# Reading mutations in a minibinder against a Caudoviricetes head-to-tail adaptor

The target is a head-to-tail adaptor from Caudoviricetes.

Target sequence: MVEVEDSILKTTKKALNLPADYTAFDQDIIMHINSVFFTLEQLGLGPVGGGFTITGDEETWADYMGIDKYNAVRSYMYLQVRILFDPPTSSFALEALKQQAKEWEWRLNVYIESKPKGVTNV

Starting binder sequence: SNLTDEQYQVLLEFLLAAYLTAFIASDQGEASPELDAFIRFLREAFAEIRRAKEESREAYRRAILELVAEMRRRFPGYFEEAMRLRFPQ

Predicted starting complex, target first:
């Protein structure tokens, strides 16, 4: 069984160096994850019709964007949630995280521009 | 060492940033024995720092210093990359 490793919540907690069974921050982390999904929607990513959110640890990256692609989405999520949930106190460290997030955002925009957006696929 | 609380926090944030960078590299498909060892080192380091925090403030501070020094000694390439991340100019 490998569904746990594709869980959006569980993988994001692992990126934050939190144990999978330590749930004290789950609601805060879910809120931040959903905020980043709103940002991703503004960039043009996500399911048709928009509004993708999670409520617990059962939603997967495959539910969001399909199987084994868009690793840039995961990196962007991990960086943005780190910034929102537990920002560094040093302005230099915070700016470094923001710079990395912008680099991944650029990769997302390149990916989005490479898709056939003018052709509606239902 | 006679570092302030703020300086210990900066060192802890240095370790956390290094972990996140290494975690992302691994998640993106980078695979090497050195990357795997570095990630394992950092996970063990954070576990040790948490245990030290439960013991005392002094043990916590000592663990942070020793693990930053150990990172530099064992993983100098990753250490220098993390330094560039902290000071991007």
């Amino acid at each position: 069984m490998v569904e746990v490793e594709d869980s959006i919540l569980k993988t994001t907690k692992k990126a934050l160096n939190l144990p999978a069974d330590y749930t004290a921050f789950d609601q805060d982390i879910i809120m931040h994850i959903n905020s980043v999904f709103f940002t991703l929607e503004q960039l043009g990513l996500g399911p048709v019709g928009g509004g993708f959110t999670i409520t617990g640890d059962e939603e997967t990256w495959a539910d969001y964007m399909g199987i084994d692609k868009y690793n840039a989405v995961r990196s962007y999520m991990y960086l943005q949630v780190r910034i929102l949930f537990d920002p560094p106190t040093s302005s230099f460290a915070l700016e470094a995280l923001k710079q990395q997030a912008k680099e991944w955002e650029w990769r997302l925009n390149v990916y989005i521009e490479s898709k056939p957006k003018g052709v509606t696929n239902v | 060492s006679n570092l302030t609380d703020e300086q210990y926090q900066v060192l802890l944030e240095f370790l956390l940033a290094a972990y996140l960078t290494a975690f992302i590299a691994s998640d993106q498909g980078e695979a090497s024995p050195e990357l795997d060892a570095f990630i394992r080192f950092l996970r063990e380091a954070f576990a040790e720092i948490r245990r030290a925090k439960e013991e005392s403030r002094e043990a916590y501070r000592r663990a942070i210093l020793e693990l930053v020094a150990e990172m530099r000694r064992r993983f100098p390439g990753y250490f220098e990359e993390a330094m560039r991340l902290r000071f991007p100019q």

All structures and binding effects here are predicted by computation rather than measured at the bench.

## 1. L85F

L85, in helix 4 of the binder, only grazes target A96. The L85F mutant is predicted to bind neither better nor worse than the parent, meaning the best design so far, which here is the starting sequence.

The larger ring rests against target A96 and Q100, but the added contact apparently contributes little. The parent keeps L85.

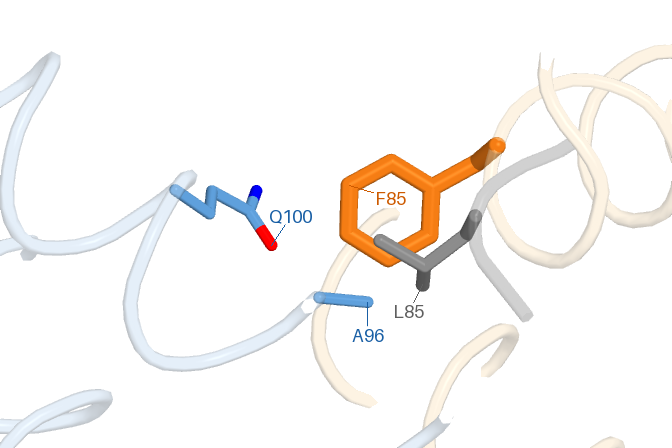
L85F beside target A96 and Q100, with the old side chain in gray, the new one in orange and target residues in blue. Throughout, dashed lines are the polar contacts of just the one model drawn; the text follows the consensus of the predictions, so the two can differ.

## 2. E13D

Binder E13, in helix 1, lies against target P88 and hydrogen bonds to both the backbone and side chain of target T89. What E13D produces in the prediction is essentially unaltered binding.

Aspartate keeps those interactions and also touches target A93. A carboxylate one carbon shorter seems able to serve this target loop about equally well. E13 stays.

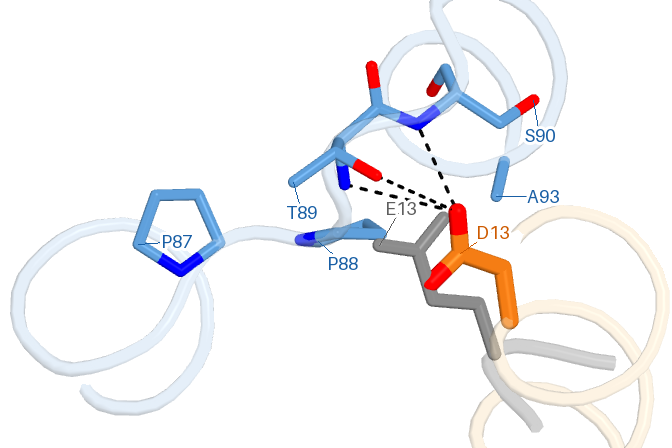
E13D with target P88, T89, S90 and A93.

## 3. E13H

This mutation puts an imidazole ring in place of the carboxylate that bonds to target T89. Under E13H, predicted binding is worse than the parent's.

The mutant has no reliable bound structure, so its contacts are unknown. Histidine can hydrogen bond, but it is bulkier and mostly neutral, and it probably cannot reproduce the arrangement of acceptors that glutamate and aspartate share.

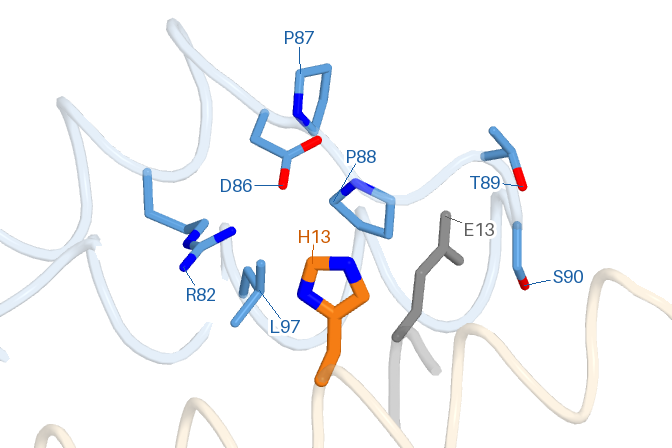
E13H with target residues including R82, P88, T89 and S90.

## 4. D27M

Binder D27, further along helix 1, forms a salt bridge with target R74 and leans on target Y78. The binder bearing D27M is expected to stick to the target less well than the parent.

Its placement on the target is uncertain. Methionine carries no charge to pair with arginine, so losing the salt bridge is a plausible cost.

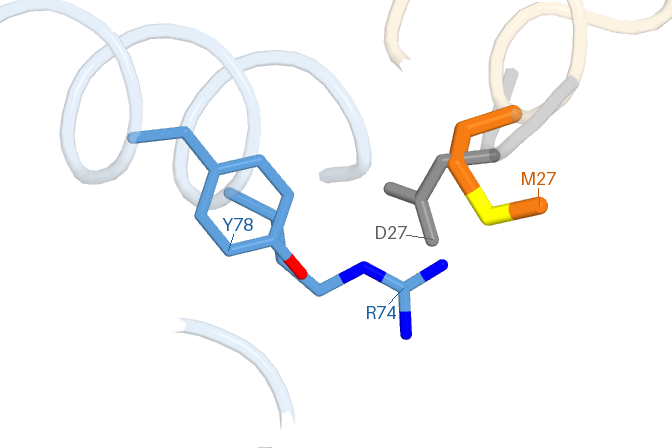
D27M overlaid on the parent's pose, with target R74 and Y78.

## 5. D27E

Here the binder's partner for target R74 and Y78 keeps its charge and grows by one carbon. Following D27E, the binder is predicted to bind more weakly than the parent.

Again there is no dependable structure to inspect. Taken with D27M, the result suggests that charge alone is insufficient, and that the short reach of aspartate matters for fitting beside these two residues. D27 stays.

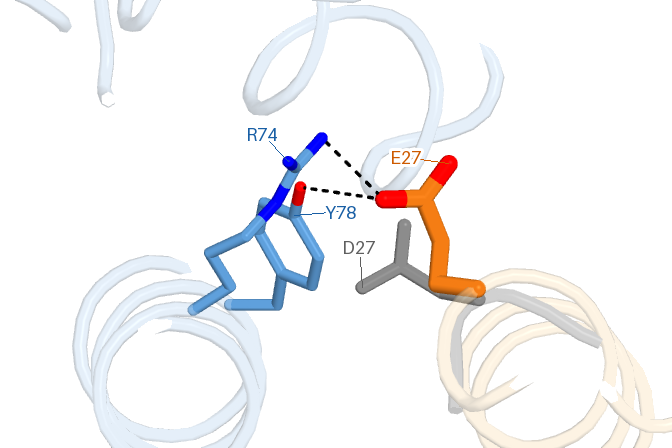
D27E beside target R74 and Y78.

## 6. E13F

Phenylalanine replaces the binder glutamate that contacts target P88 and T89. In the calculation, the E13F mutant looks like a worse binder than the parent.

No bound arrangement emerges with confidence. An aromatic ring could in principle stack on proline, but it cannot replace the hydrogen bonds to T89, which are likely the more valuable interaction.

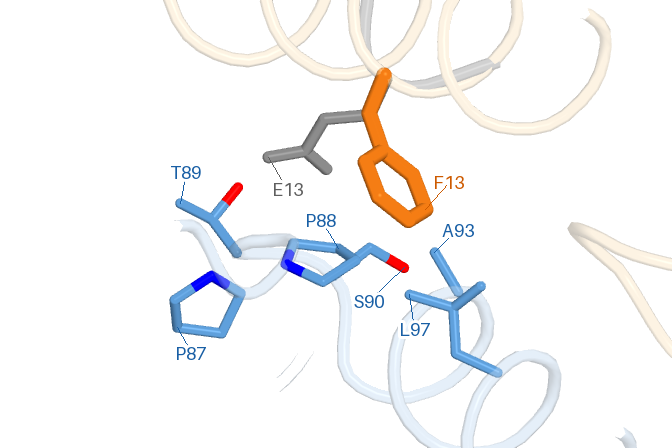
E13F overlaid on the parent's pose, near target P88, T89, S90 and A93.

## 7. F23K

Binder F23, in helix 1, sits against target K14, A15 and Y78. What F23K is predicted to produce is weaker binding than the parent's.

The mutant's contacts cannot be assigned reliably. Lysine gives up a broad nonpolar face and would bring a positive charge near target K14, and either effect could be responsible.

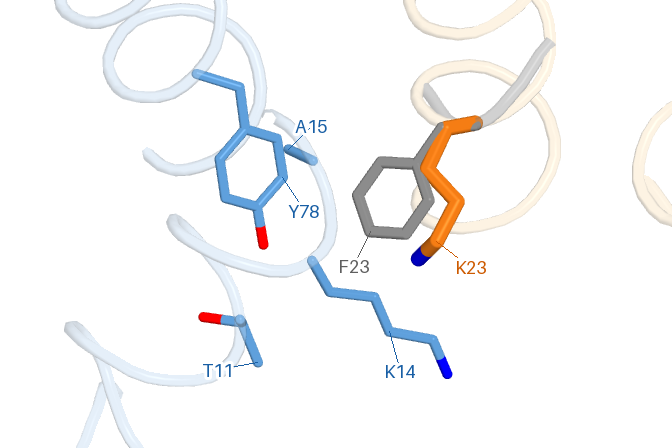
F23K superimposed on the parent's pose, with target T11, K14, A15 and Y78.

## 8. Y60R

Y60 belongs to binder helix 3 and makes no consistent contact with the target. Under Y60R, computed binding is worse than the parent's.

The docking becomes uncertain, and interface contacts do not explain why. Perhaps the tyrosine helps hold the binder's own helices together in a way that arginine cannot.

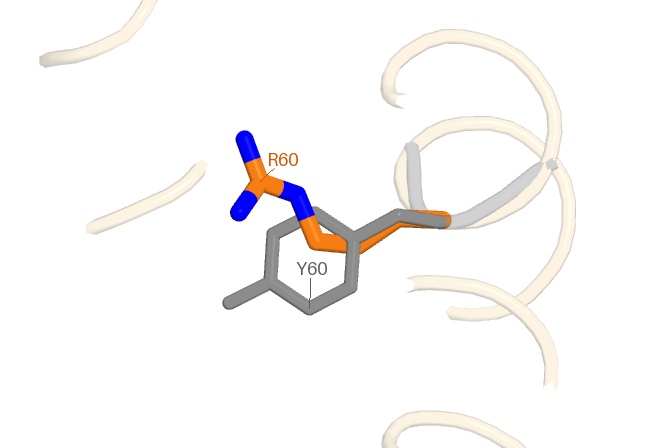
Y60R overlaid on the parent's pose, with no target residue near enough to draw.

## 9. I24M

Binder I24, in helix 1, makes a nonpolar contact with target L79. The binder bearing I24M is predicted to stick about as well as the parent.

Methionine still meets L79 and also reaches target S75. The site seems to accept either hydrophobic shape, and as with L85F, an extra neighbour brings no clear benefit. The starting sequence remains the parent.

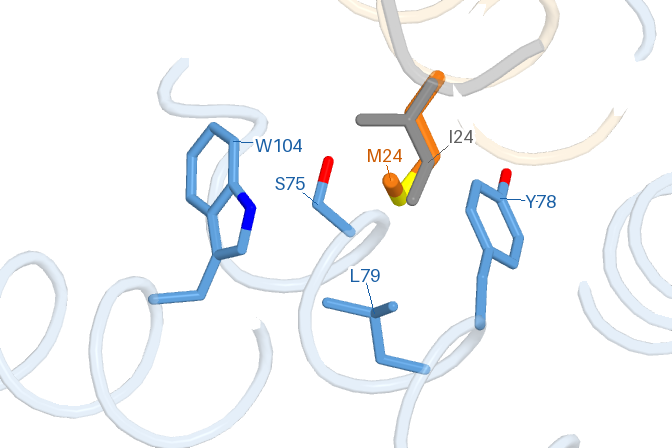
I24M among target S75, Y78, L79 and W104.

## 10. L20G

Binder L20, in helix 1, nestles against target A15, L79 and R82, and glycine removes its side chain entirely. Following L20G, the binder is expected to bind more weakly than the parent.

The complex is too uncertain to read. Glycine would leave a gap in the nonpolar packing and also tends to destabilize helices, so both may contribute.

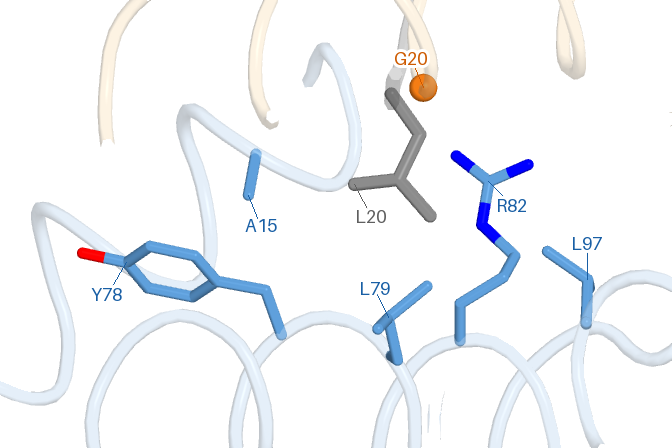
L20G laid over the parent's pose, with target A15, Y78, L79, R82 and L97.

## 11. Q28E

Binder Q28, in helix 1, touches target N71 and W104 and hydrogen bonds to the N71 backbone and to target S75. The Q28E mutant is modelled as a worse binder than the parent.

There is no trustworthy pose, but the chemistry suggests a reason. Glutamate has nearly the same shape as glutamine, yet it lacks the amide NH2 that can donate to a backbone carbonyl, and its charge is costly to bury.

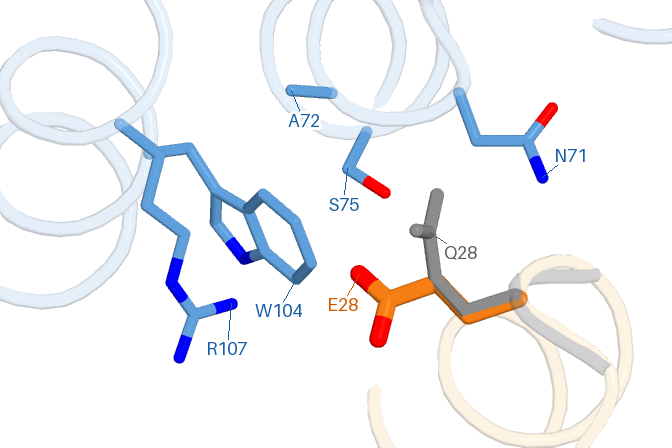
Q28E overlaid on the parent's pose, near target N71, S75 and W104.

## 12. R86M

Binder R86, in helix 4, makes only glancing contact with target F92 and A93. What R86M produces is much tighter predicted binding than the parent's.

Methionine settles onto both residues, and neighbouring binder F87 now meets target F92 as well. This nonpolar patch probably suits a flexible, uncharged side chain far better than an arginine that prefers to stay hydrated. The R86M mutant becomes the parent.

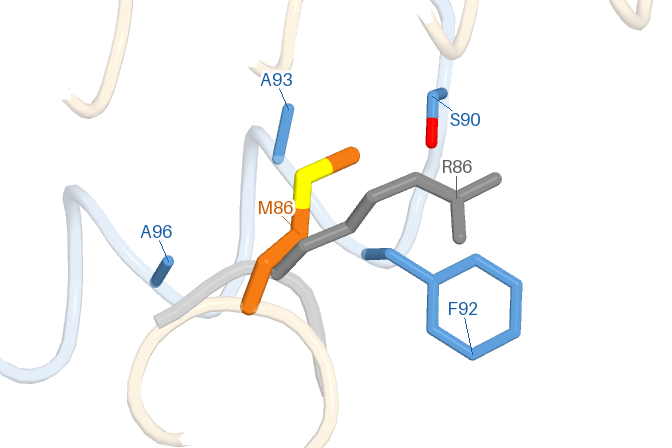
R86M with target S90, F92, A93 and A96.

## 13. Y19F

Binder Y19, in helix 1, hydrogen bonds to the backbone of target K14 and rests on target A15 and N17. Under Y19F, which removes only the hydroxyl, predicted binding is far worse than the parent's.

The remaining ring just brushes those three residues, and the binder shifts on the target. The hydroxyl's hydrogen bond likely acts as an anchor that also holds the ring in position to pack. Y19 stays.

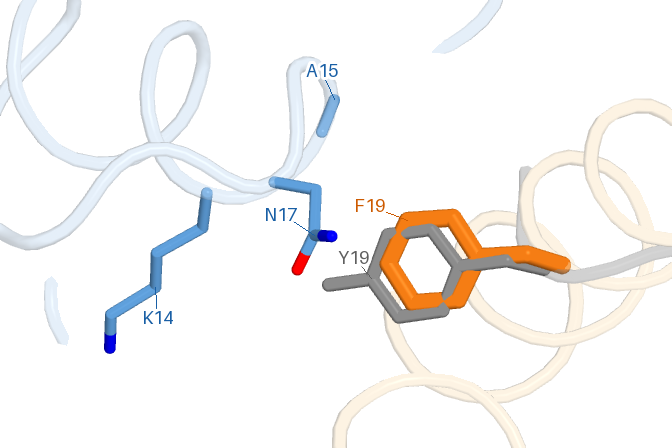
Y19F beside target K14, A15 and N17.

## 14. F87I

F87, in the loop after binder helix 4, lies against target F92 in the parent. The binder bearing F87I is predicted to stick less well than the parent.

Isoleucine makes no lasting target contact. Elsewhere, binder L16 loses contact with target R82 and binder L85 with target A96, while binder E13 gains packing against target T89. The simplest reading is that reaching F92 takes the longer aromatic side chain, though the other changes may contribute. F87 stays.

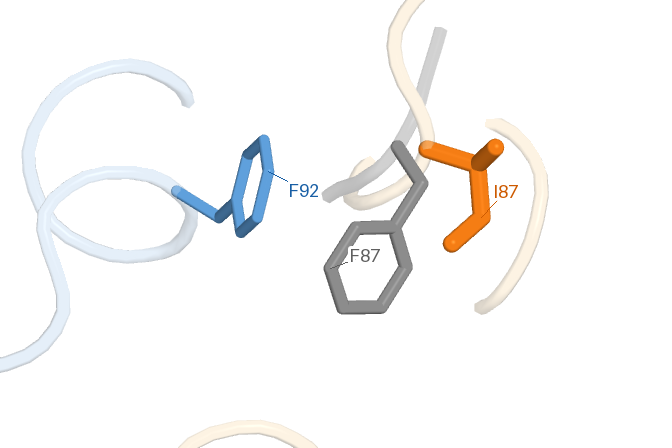
F87I next to target F92.

## 15. F46L

F46, in binder helix 2, touches target N17. Following F46L, the binder is computed to bind more strongly than the parent.

Leucine touches the same residue, and binder L85 loses its contact with target A96, so the contacts do not explain the gain. The smaller side chain may simply fit more comfortably beside N17 or within the binder. F46L joins R86M in the parent.

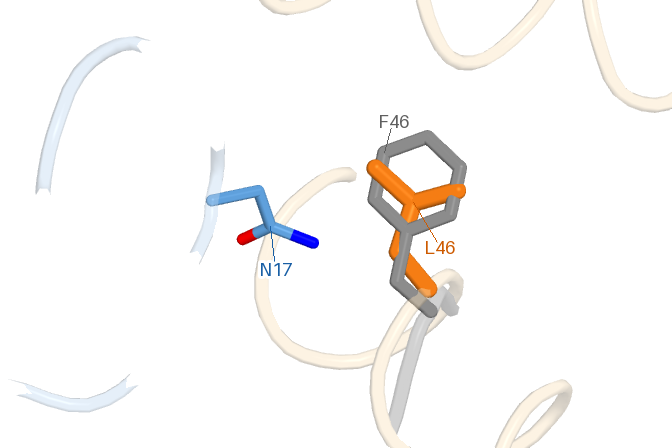
F46L next to target N17.

## 16. E13L

In this parent, binder E13 lies against target P88 and hydrogen bonds to the target's T89 side chain and its backbone at T89 and S90. In the prediction, the E13L mutant looks like a far worse binder than the parent.

It cannot be placed on the target with confidence. Leucine's side chain makes no hydrogen bonds, and since histidine and phenylalanine also fare worse while aspartate is tolerated, this loop appears to want a carboxylate. E13 stays.

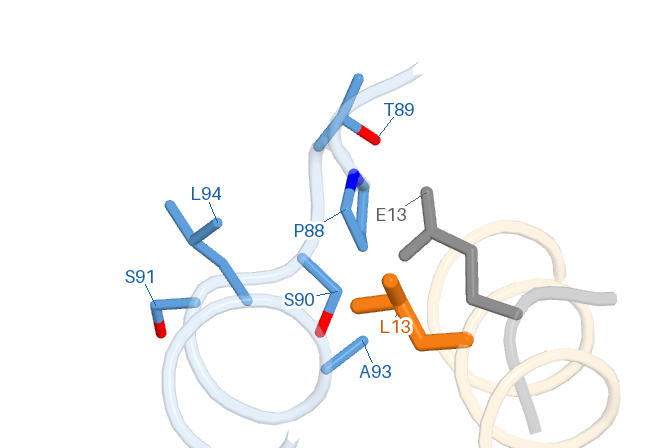
E13L superimposed on the parent's pose, near target P88, T89, S90 and A93.

## 17. A17V

Binder A17 sits in helix 1 between E13 and L20, with no consistent target contact of its own. What A17V is expected to produce is tighter binding than the parent's.

Valine reaches target A93 and L97. In addition, binder V10 meets target F92, binder E13 gains a hydrogen bond to target S90, and binder D27 gains one to target Y78. The extra methyl groups probably fill a nonpolar gap and help seat the whole helix. A17V is carried forward.

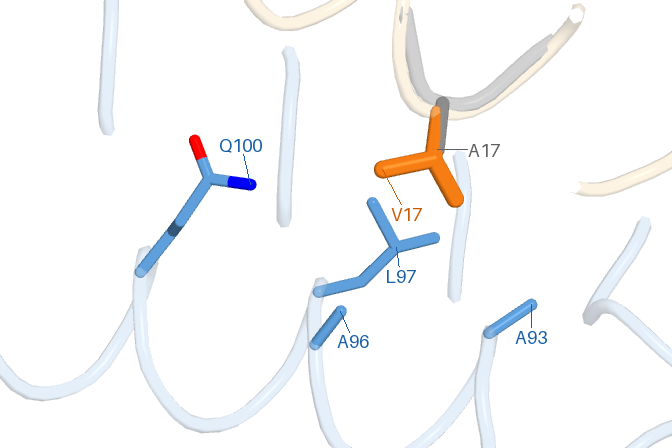
A17V with target A93, A96, L97 and Q100.

## The resulting design and what the target wants

The best design overall is A17V+F46L+R86M. It is predicted to bind far better than the starting sequence, and its interface is modelled with confidence.

Final binder sequence: SNLTDEQYQVLLEFLLVAYLTAFIASDQGEASPELDAFIRFLREALAEIRRAKEESREAYRRAILELVAEMRRRFPGYFEEAMRLMFPQ

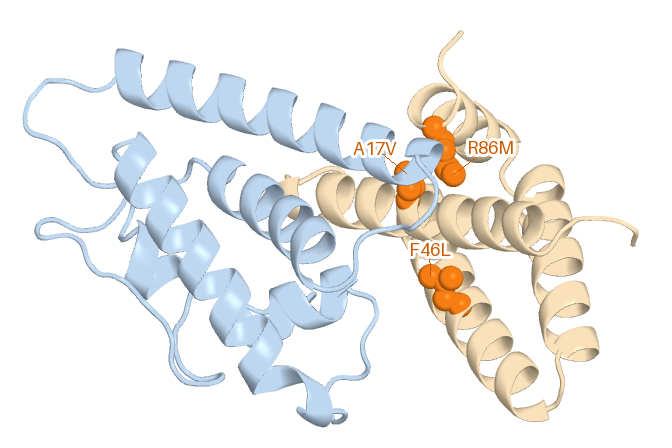
The final complex, with the target in pale blue, the binder in pale orange and the side chains of A17V+F46L+R86M as orange spheres.

The predictions favor an interface carried mainly by binder helix 1, with nonpolar side chains along its middle. Binder V17 covers target A93 and L97, while binder L20, F23 and I24 cover the surface around target A15, Y78 and L79. Methionine also serves at position 24.

Around that packing, they favor specific polar groups on the binder: a carboxylate at 13 for the target's T89 and S90 loop, tyrosine at 19 for the target's K14 backbone, aspartate at 27 for target R74 and Y78, and glutamine at 28 for target N71 and S75. Binder T21 also hydrogen bonds to target Q100, although no mutant tests its importance.

Outside helix 1, the predictions favor binder M86 and F87 against target F92, and leucine over phenylalanine at binder position 46, beside target N17.

They disfavor histidine or hydrophobic residues at binder position 13, glycine at 20, methionine at 27, and positive side chains at 23, 86 and even the noncontacting position 60. Seemingly conservative mutations deserve the same caution, since Y19F, D27E and Q28E each alter very little and all weaken predicted binding.